# Designing a nanobody against a LytTR family transcriptional regulator

The target, from Lacihabitans: MALKNLHIIRNIELDPEDILMFESDVNYSLIWLQNGRKLTVAKTLKQISEIVKDAPFVRVNRQVMLNAFHVKCLGDNTNKQTVELNNGVKITFSRRRAADAQNYIQKYLIN

The starting nanobody, numbered sequentially: QVQLVESGGGLVQAGGSLRLSCAASGRTFSIRDYGWFRQAPGKEREFVAAIVWRTGIEYYADSVKGRFTISRDNAKNTVYLQMNSLKPEDTAVYYCAATSAAEITINDASDYAYWGQGTQVTVSS

Every structure and binding outcome here is a computer prediction, not a measurement.

## Isoleucine at 52

Is isoleucine in place of the binder's Val52 bad news for binding?

Yes, predicted binding suffers badly against the template, the best design so far, which remains the starting nanobody. Val52 rests against target Trp32, and the variant finds no reliable pose, suggesting little room for a larger side chain.

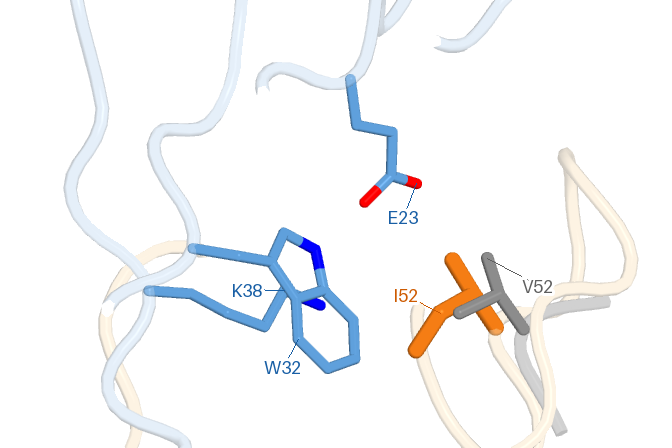
Isoleucine in place of Val52 near target Glu23, Trp32 and Lys38, with the old side chain gray, the new orange and target residues blue. Only one of the repeated predictions is pictured each time, with dashes for its possible hydrogen bonds; the description keeps to bonds found in a majority of the models.

## Histidine at 59, leucine at 106

Does binding go down with histidine in place of Tyr59 and leucine in place of Ile106?

Yes, predicted binding drops sharply, and the template stays. Tyr59 lies against target Asn87, Gly88 and Val89, and Ile106 against target Trp32 and Gly36. The variant has no convincing pose, and either replacement could be responsible.

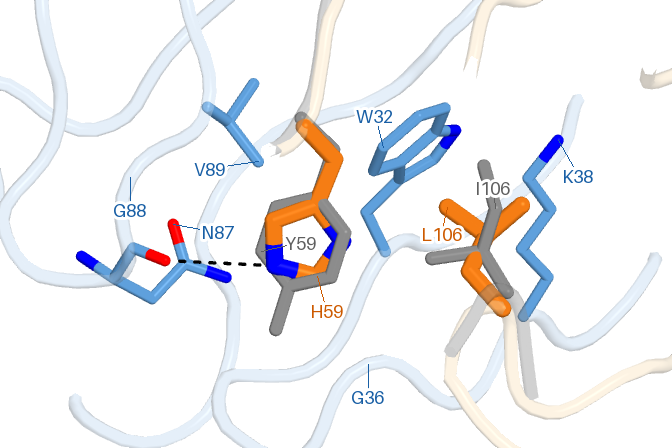
The replacements at 59 and 106 with target Trp32, Gly36 and Asn87 to Val89.

## Isoleucine at 55

Can isoleucine in place of Thr55 be regarded as beneficial?

No, it is predicted to be detrimental, so it is dropped. Isoleucine still touches target Glu23 and Gln63 but lacks threonine's hydroxyl, which hydrogen-bonds to Glu23. That loss may be the cause, though binder Tyr60 also loses its backbone bond to target Gly88, while binder Arg54 gains a salt bridge to Glu23.

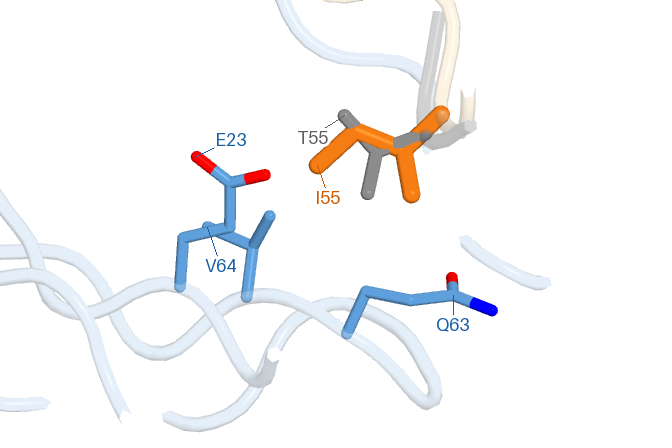
Isoleucine in place of Thr55 beside target Glu23, Gln63 and Val64.

## Proline at 33 and 57, arginine at 102, alanine at 104

True or false: proline in place of both Asp33 and Ile57, arginine in place of Ala102 and alanine in place of Ile104 change binding very little?

False; modelled binding deteriorates greatly, with no dependable pose, and the template stands. Asp33 forms a salt bridge with target Lys38, and Ile57 nestles among target Met21, Glu23, Trp32, Val64 and Ile91. Proline could disrupt either site, but no replacement is isolated.

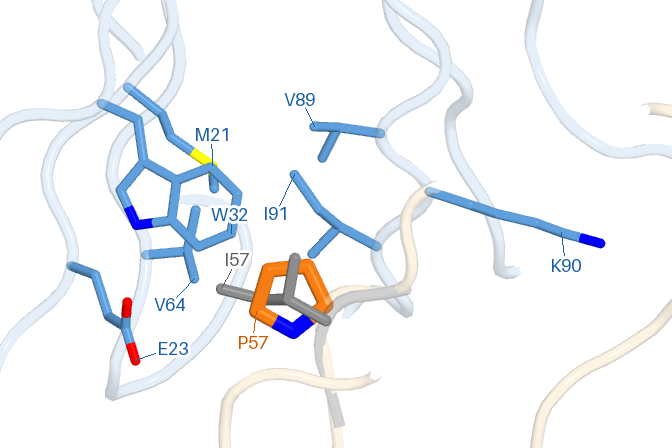
Proline in place of Ile57, laid onto the template's pose near target Met21, Trp32 and Ile91.

## Glutamate at 56 and 105, arginine at 59, methionine at 103

Is it bad news to put glutamate in place of both Gly56 and Thr105, arginine in place of Tyr59 and methionine in place of Glu103?

Yes, computed binding suffers heavily, and the variant, lacking a credible pose, is discarded. Glu103 hydrogen-bonds to target Thr40, which methionine is poorly equipped to do. That is only one possible cause.

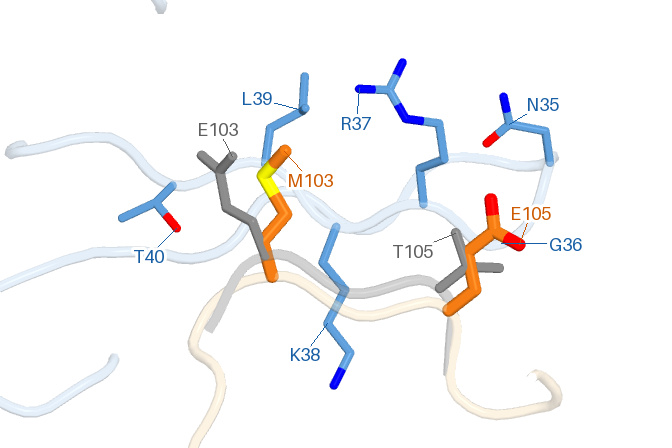
The replacements at 103 and 105 along target Asn35 to Thr40.

## Isoleucine at 52, leucine at 57, methionine at 102, tryptophan at 106

Does binding fall with isoleucine in place of Val52, leucine in place of Ile57, methionine in place of Ala102 and tryptophan in place of Ile106?

Yes, it falls steeply in the model, leaving the template unchanged. Val52, Ile57 and Ile106 all touch target Trp32, and reshaping them yields no trustworthy pose. Isoleucine at 52 does comparable damage alone, so the others cannot be judged.

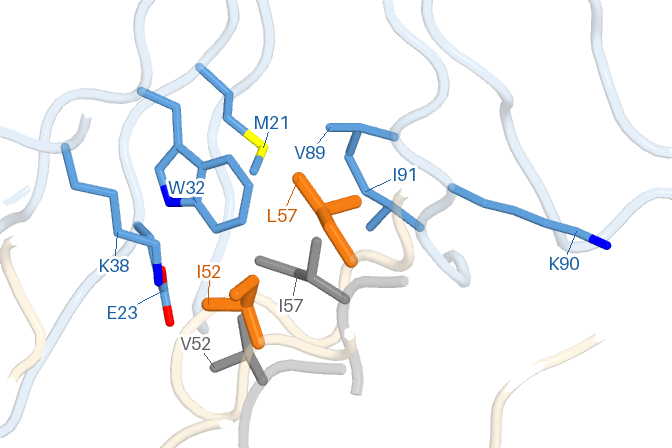
The replacements at 52 and 57, laid onto the template's pose near target Met21, Trp32 and Ile91.

## Valine at 31, lysine at 32

Are valine in place of Ile31 and lysine in place of Arg32 beneficial?

Yes, predicted binding improves, and this variant becomes the template. Lysine keeps arginine's salt bridge to target Asp25 and adds a hydrogen bond to target Tyr28, against which binder Ala102 now settles. Position 31 makes no lasting contact, so lysine is the likelier contributor, though it is not tested alone.

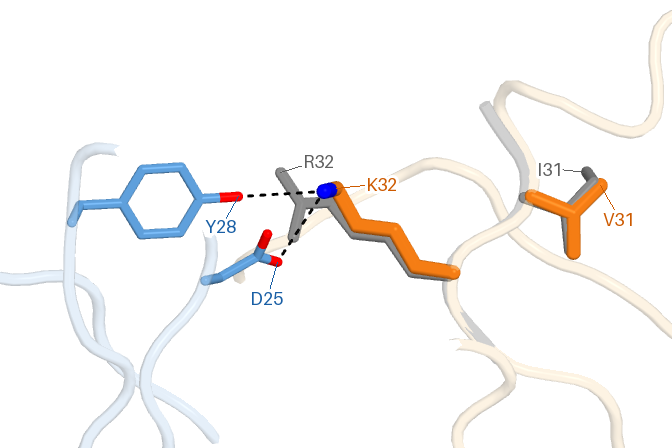
The replacements at 31 and 32 with target Asp25 and Tyr28.

## Threonine at 33

True or false: threonine in place of Asp33 makes little difference?

False; predicted binding deteriorates severely, and aspartate stays. Uncharged threonine cannot form the salt bridge with target Lys38, which may explain why no reliable pose emerges.

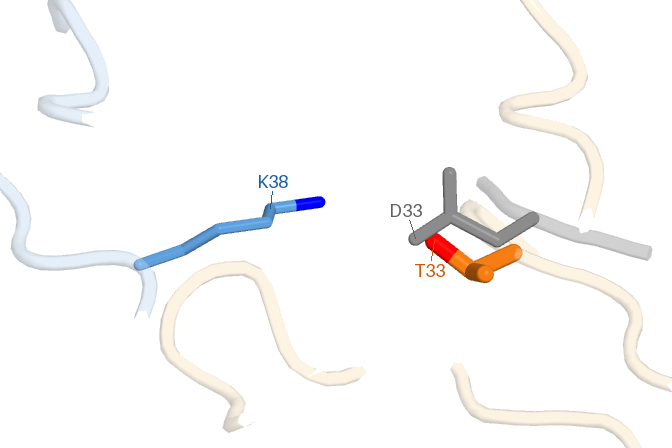
Threonine in place of Asp33 near target Lys38.

## Serine at 55

Is serine in place of Thr55 bad news?

No, good news: predicted binding rises, making this the template. Serine preserves the hydrogen bond to target Glu23 and the contact with Gln63, while binder Arg54 loses a salt bridge to target Asp25. The contacts do not explain the gain, but alongside the isoleucine result, it suggests a small hydroxyl side chain fits best.

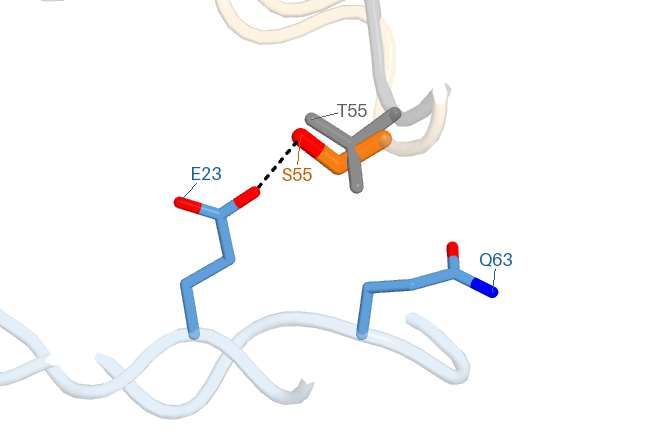
Serine in place of Thr55 beside target Glu23 and Gln63.

## Phenylalanine at 59, isoleucine at 107

Does binding go down with phenylalanine in place of Tyr59 and isoleucine in place of Asn107?

Yes, modelled binding goes far down, so neither is kept. The ring at 59 trades target Asn87 and Gly88 for Met21 and Trp32, and binder Ile57 loses touch with Trp32, perhaps displaced. Position 107 only grazes target Asn35 in either form, but cannot be cleared of blame.

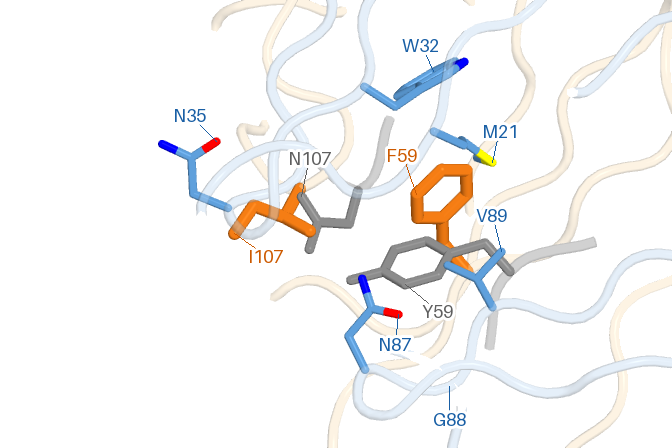
The replacements at 59 and 107 with target Met21, Trp32, Asn35 and Val89.

## Threonine at 52, proline at 102

Can threonine in place of Val52 and proline in place of Ala102 be considered beneficial?

No, together they are predicted to be about neutral, and the template stays. Threonine, close to valine in size, still meets target Trp32. Proline keeps the contact with target Tyr28 and adds Thr40, while binder Ile106 loses contact with target Lys38.

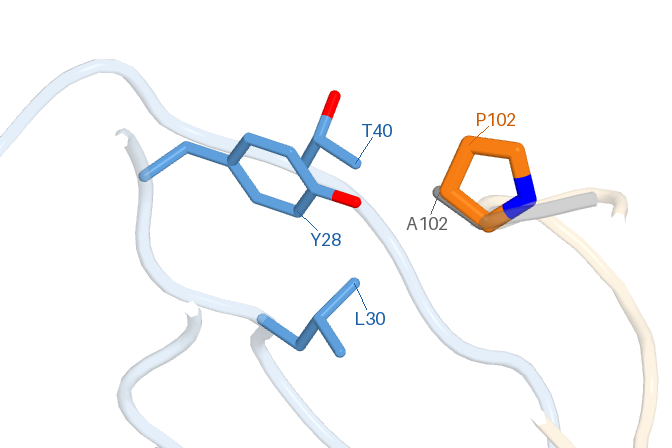
Proline in place of Ala102 near target Tyr28, Leu30 and Thr40.

## Tyrosine at 32, asparagine at 54, leucine at 103, glycine at 107

True or false: tyrosine in place of Lys32, asparagine in place of Arg54, leucine in place of Glu103 and glycine in place of Asn107 hardly alter binding?

False; computed binding worsens greatly, with no convincing pose, and the variant is dropped. Tyrosine lacks the charge to pair with target Asp25, and leucine's side chain cannot hydrogen-bond to target Thr40. Either might matter, but neither is isolated.

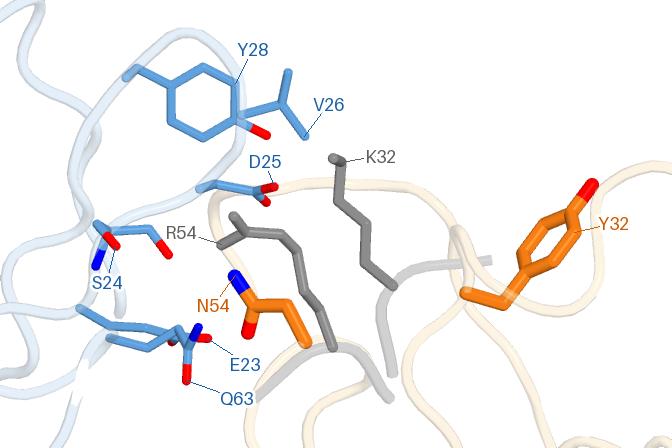
The replacements at 32 and 54, laid onto the template's pose near target Ser24, Asp25 and Tyr28.

## Glutamine at 104

Is glutamine in place of Ile104 bad news?

Yes, predicted binding suffers, and isoleucine stays. Both residues make a backbone hydrogen bond with target Lys38, so the contacts leave this unexplained. Branched isoleucine may better support an extended backbone.

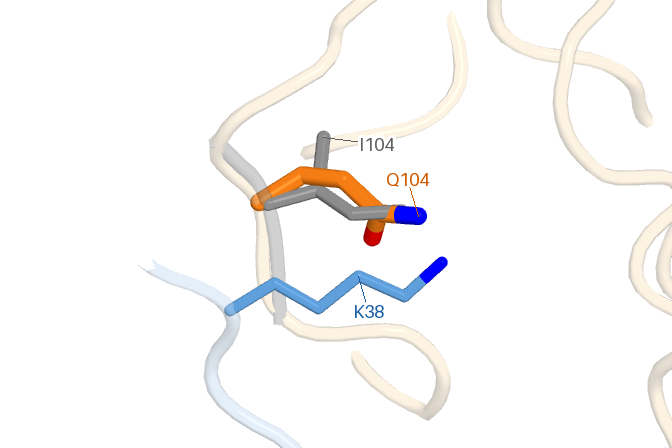
Glutamine in place of Ile104 beside target Lys38.

## Glutamate at 33

Does binding decline with glutamate in place of Asp33?

Yes, it declines in the model, and the template holds. The salt bridge to target Lys38 survives, but binder Ile106 no longer touches that lysine. Since threonine fares much worse, charge seems essential here, with aspartate's shorter reach preferred.

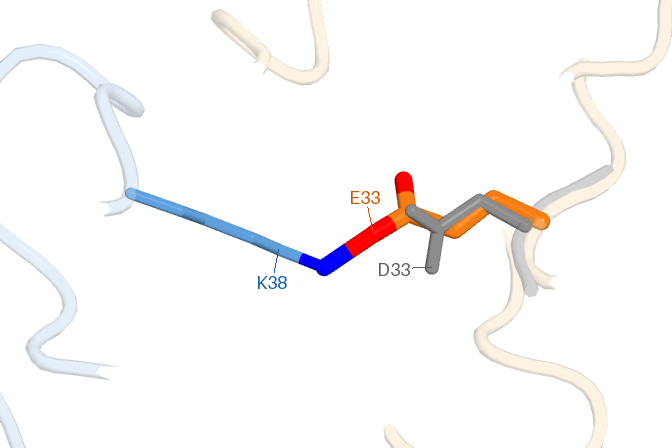
Glutamate in place of Asp33 with target Lys38.

## Aspartate at 56, tyrosine at 58, phenylalanine at 102, methionine at 106

Are aspartate in place of Gly56, tyrosine in place of Glu58, phenylalanine in place of Ala102 and methionine in place of Ile106 beneficial?

No, they are predicted to be highly detrimental and are discarded. In the template, Glu58 and Ile106 make backbone hydrogen bonds to target Lys90 and Gly36, respectively. Added bulk might disturb that fit, but without a dependable pose the cause is unclear.

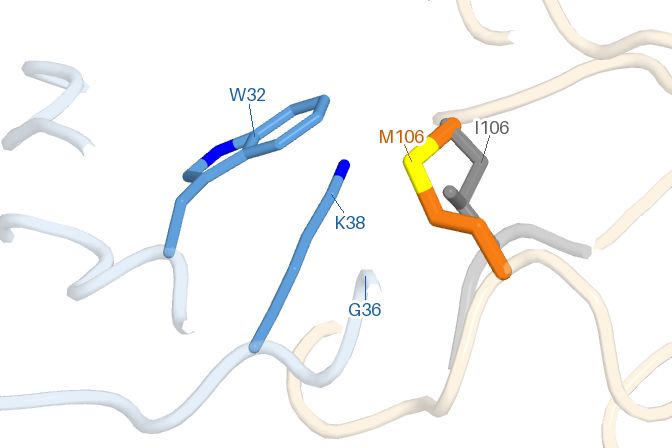
Methionine in place of Ile106 near target Trp32, Gly36 and Lys38.

## Threonine at 52 and 59, serine at 54, proline at 102

True or false: threonine in place of both Val52 and Tyr59, serine in place of Arg54 and proline in place of Ala102 change binding very little?

False; predicted binding improves, and all are kept. Ser54 hydrogen-bonds to target Gln63, whereas arginine lay along target Ser24 to Val26. Thr59 retains only tyrosine's contact with target Val89. Since Thr52 and Pro102 are about neutral as a pair, the gain probably involves Ser54, Thr59 or their interplay with that pair.

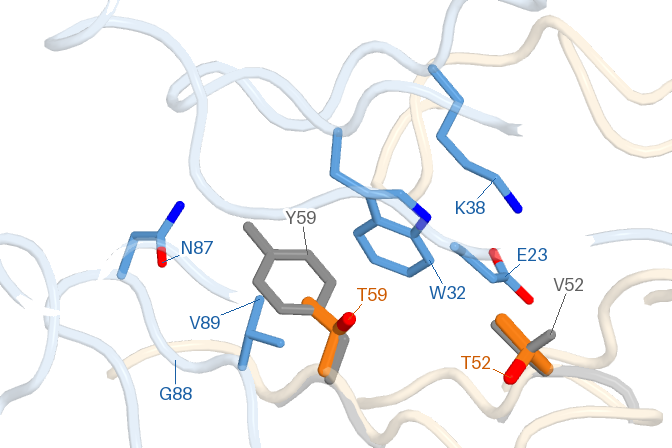
The threonines at 52 and 59 with target Trp32 and Asn87 to Val89.

## What this target wants

The last variant is the best overall, with a confidently modelled interface and far better predicted binding than the start: QVQLVESGGGLVQAGGSLRLSCAASGRTFSVKDYGWFRQAPGKEREFVAAITWSSGIETYADSVKGRFTISRDNAKNTVYLQMNSLKPEDTAVYYCAATSAPEITINDASDYAYWGQGTQVTVSS

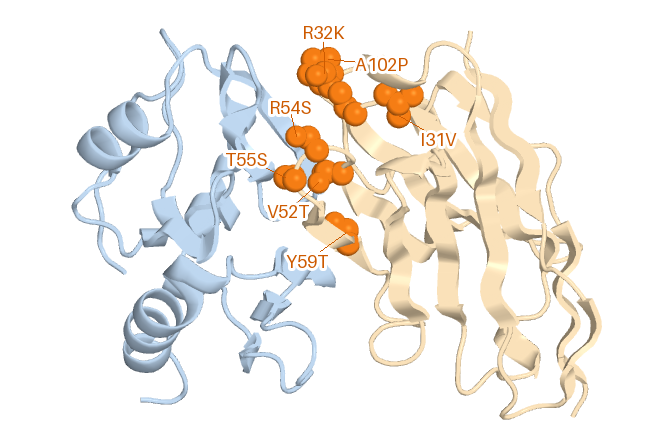
The final complex, with the target pale blue, the binder pale orange and changed side chains as orange spheres.

The predictions favor complementary charges in CDR1, the first binding loop: Lys32 opposite target Asp25, and Asp33 opposite target Lys38.

In CDR2, they favor a valine-sized residue at 52 against target Trp32 and a small hydroxyl side chain at 55 for target Glu23. Ile57 occupies the largely hydrophobic patch around target Met21, Trp32, Val64 and Ile91. Ser54 and Thr59 appear suitable, though their evidence is shared.

Backbone hydrogen bonds join binder Glu58 and Tyr60 to target Lys90 and Gly88, and, in CDR3, binder Ile104 and Ile106 to target Lys38 and Gly36. Nearby, binder Glu103 bonds to target Thr40, and alanine or proline at 102 fits against target Tyr28.

The predictions argue against enlarging 52, neutralizing or lengthening 33, putting a hydrophobic side chain at 55, and using glutamine at 104.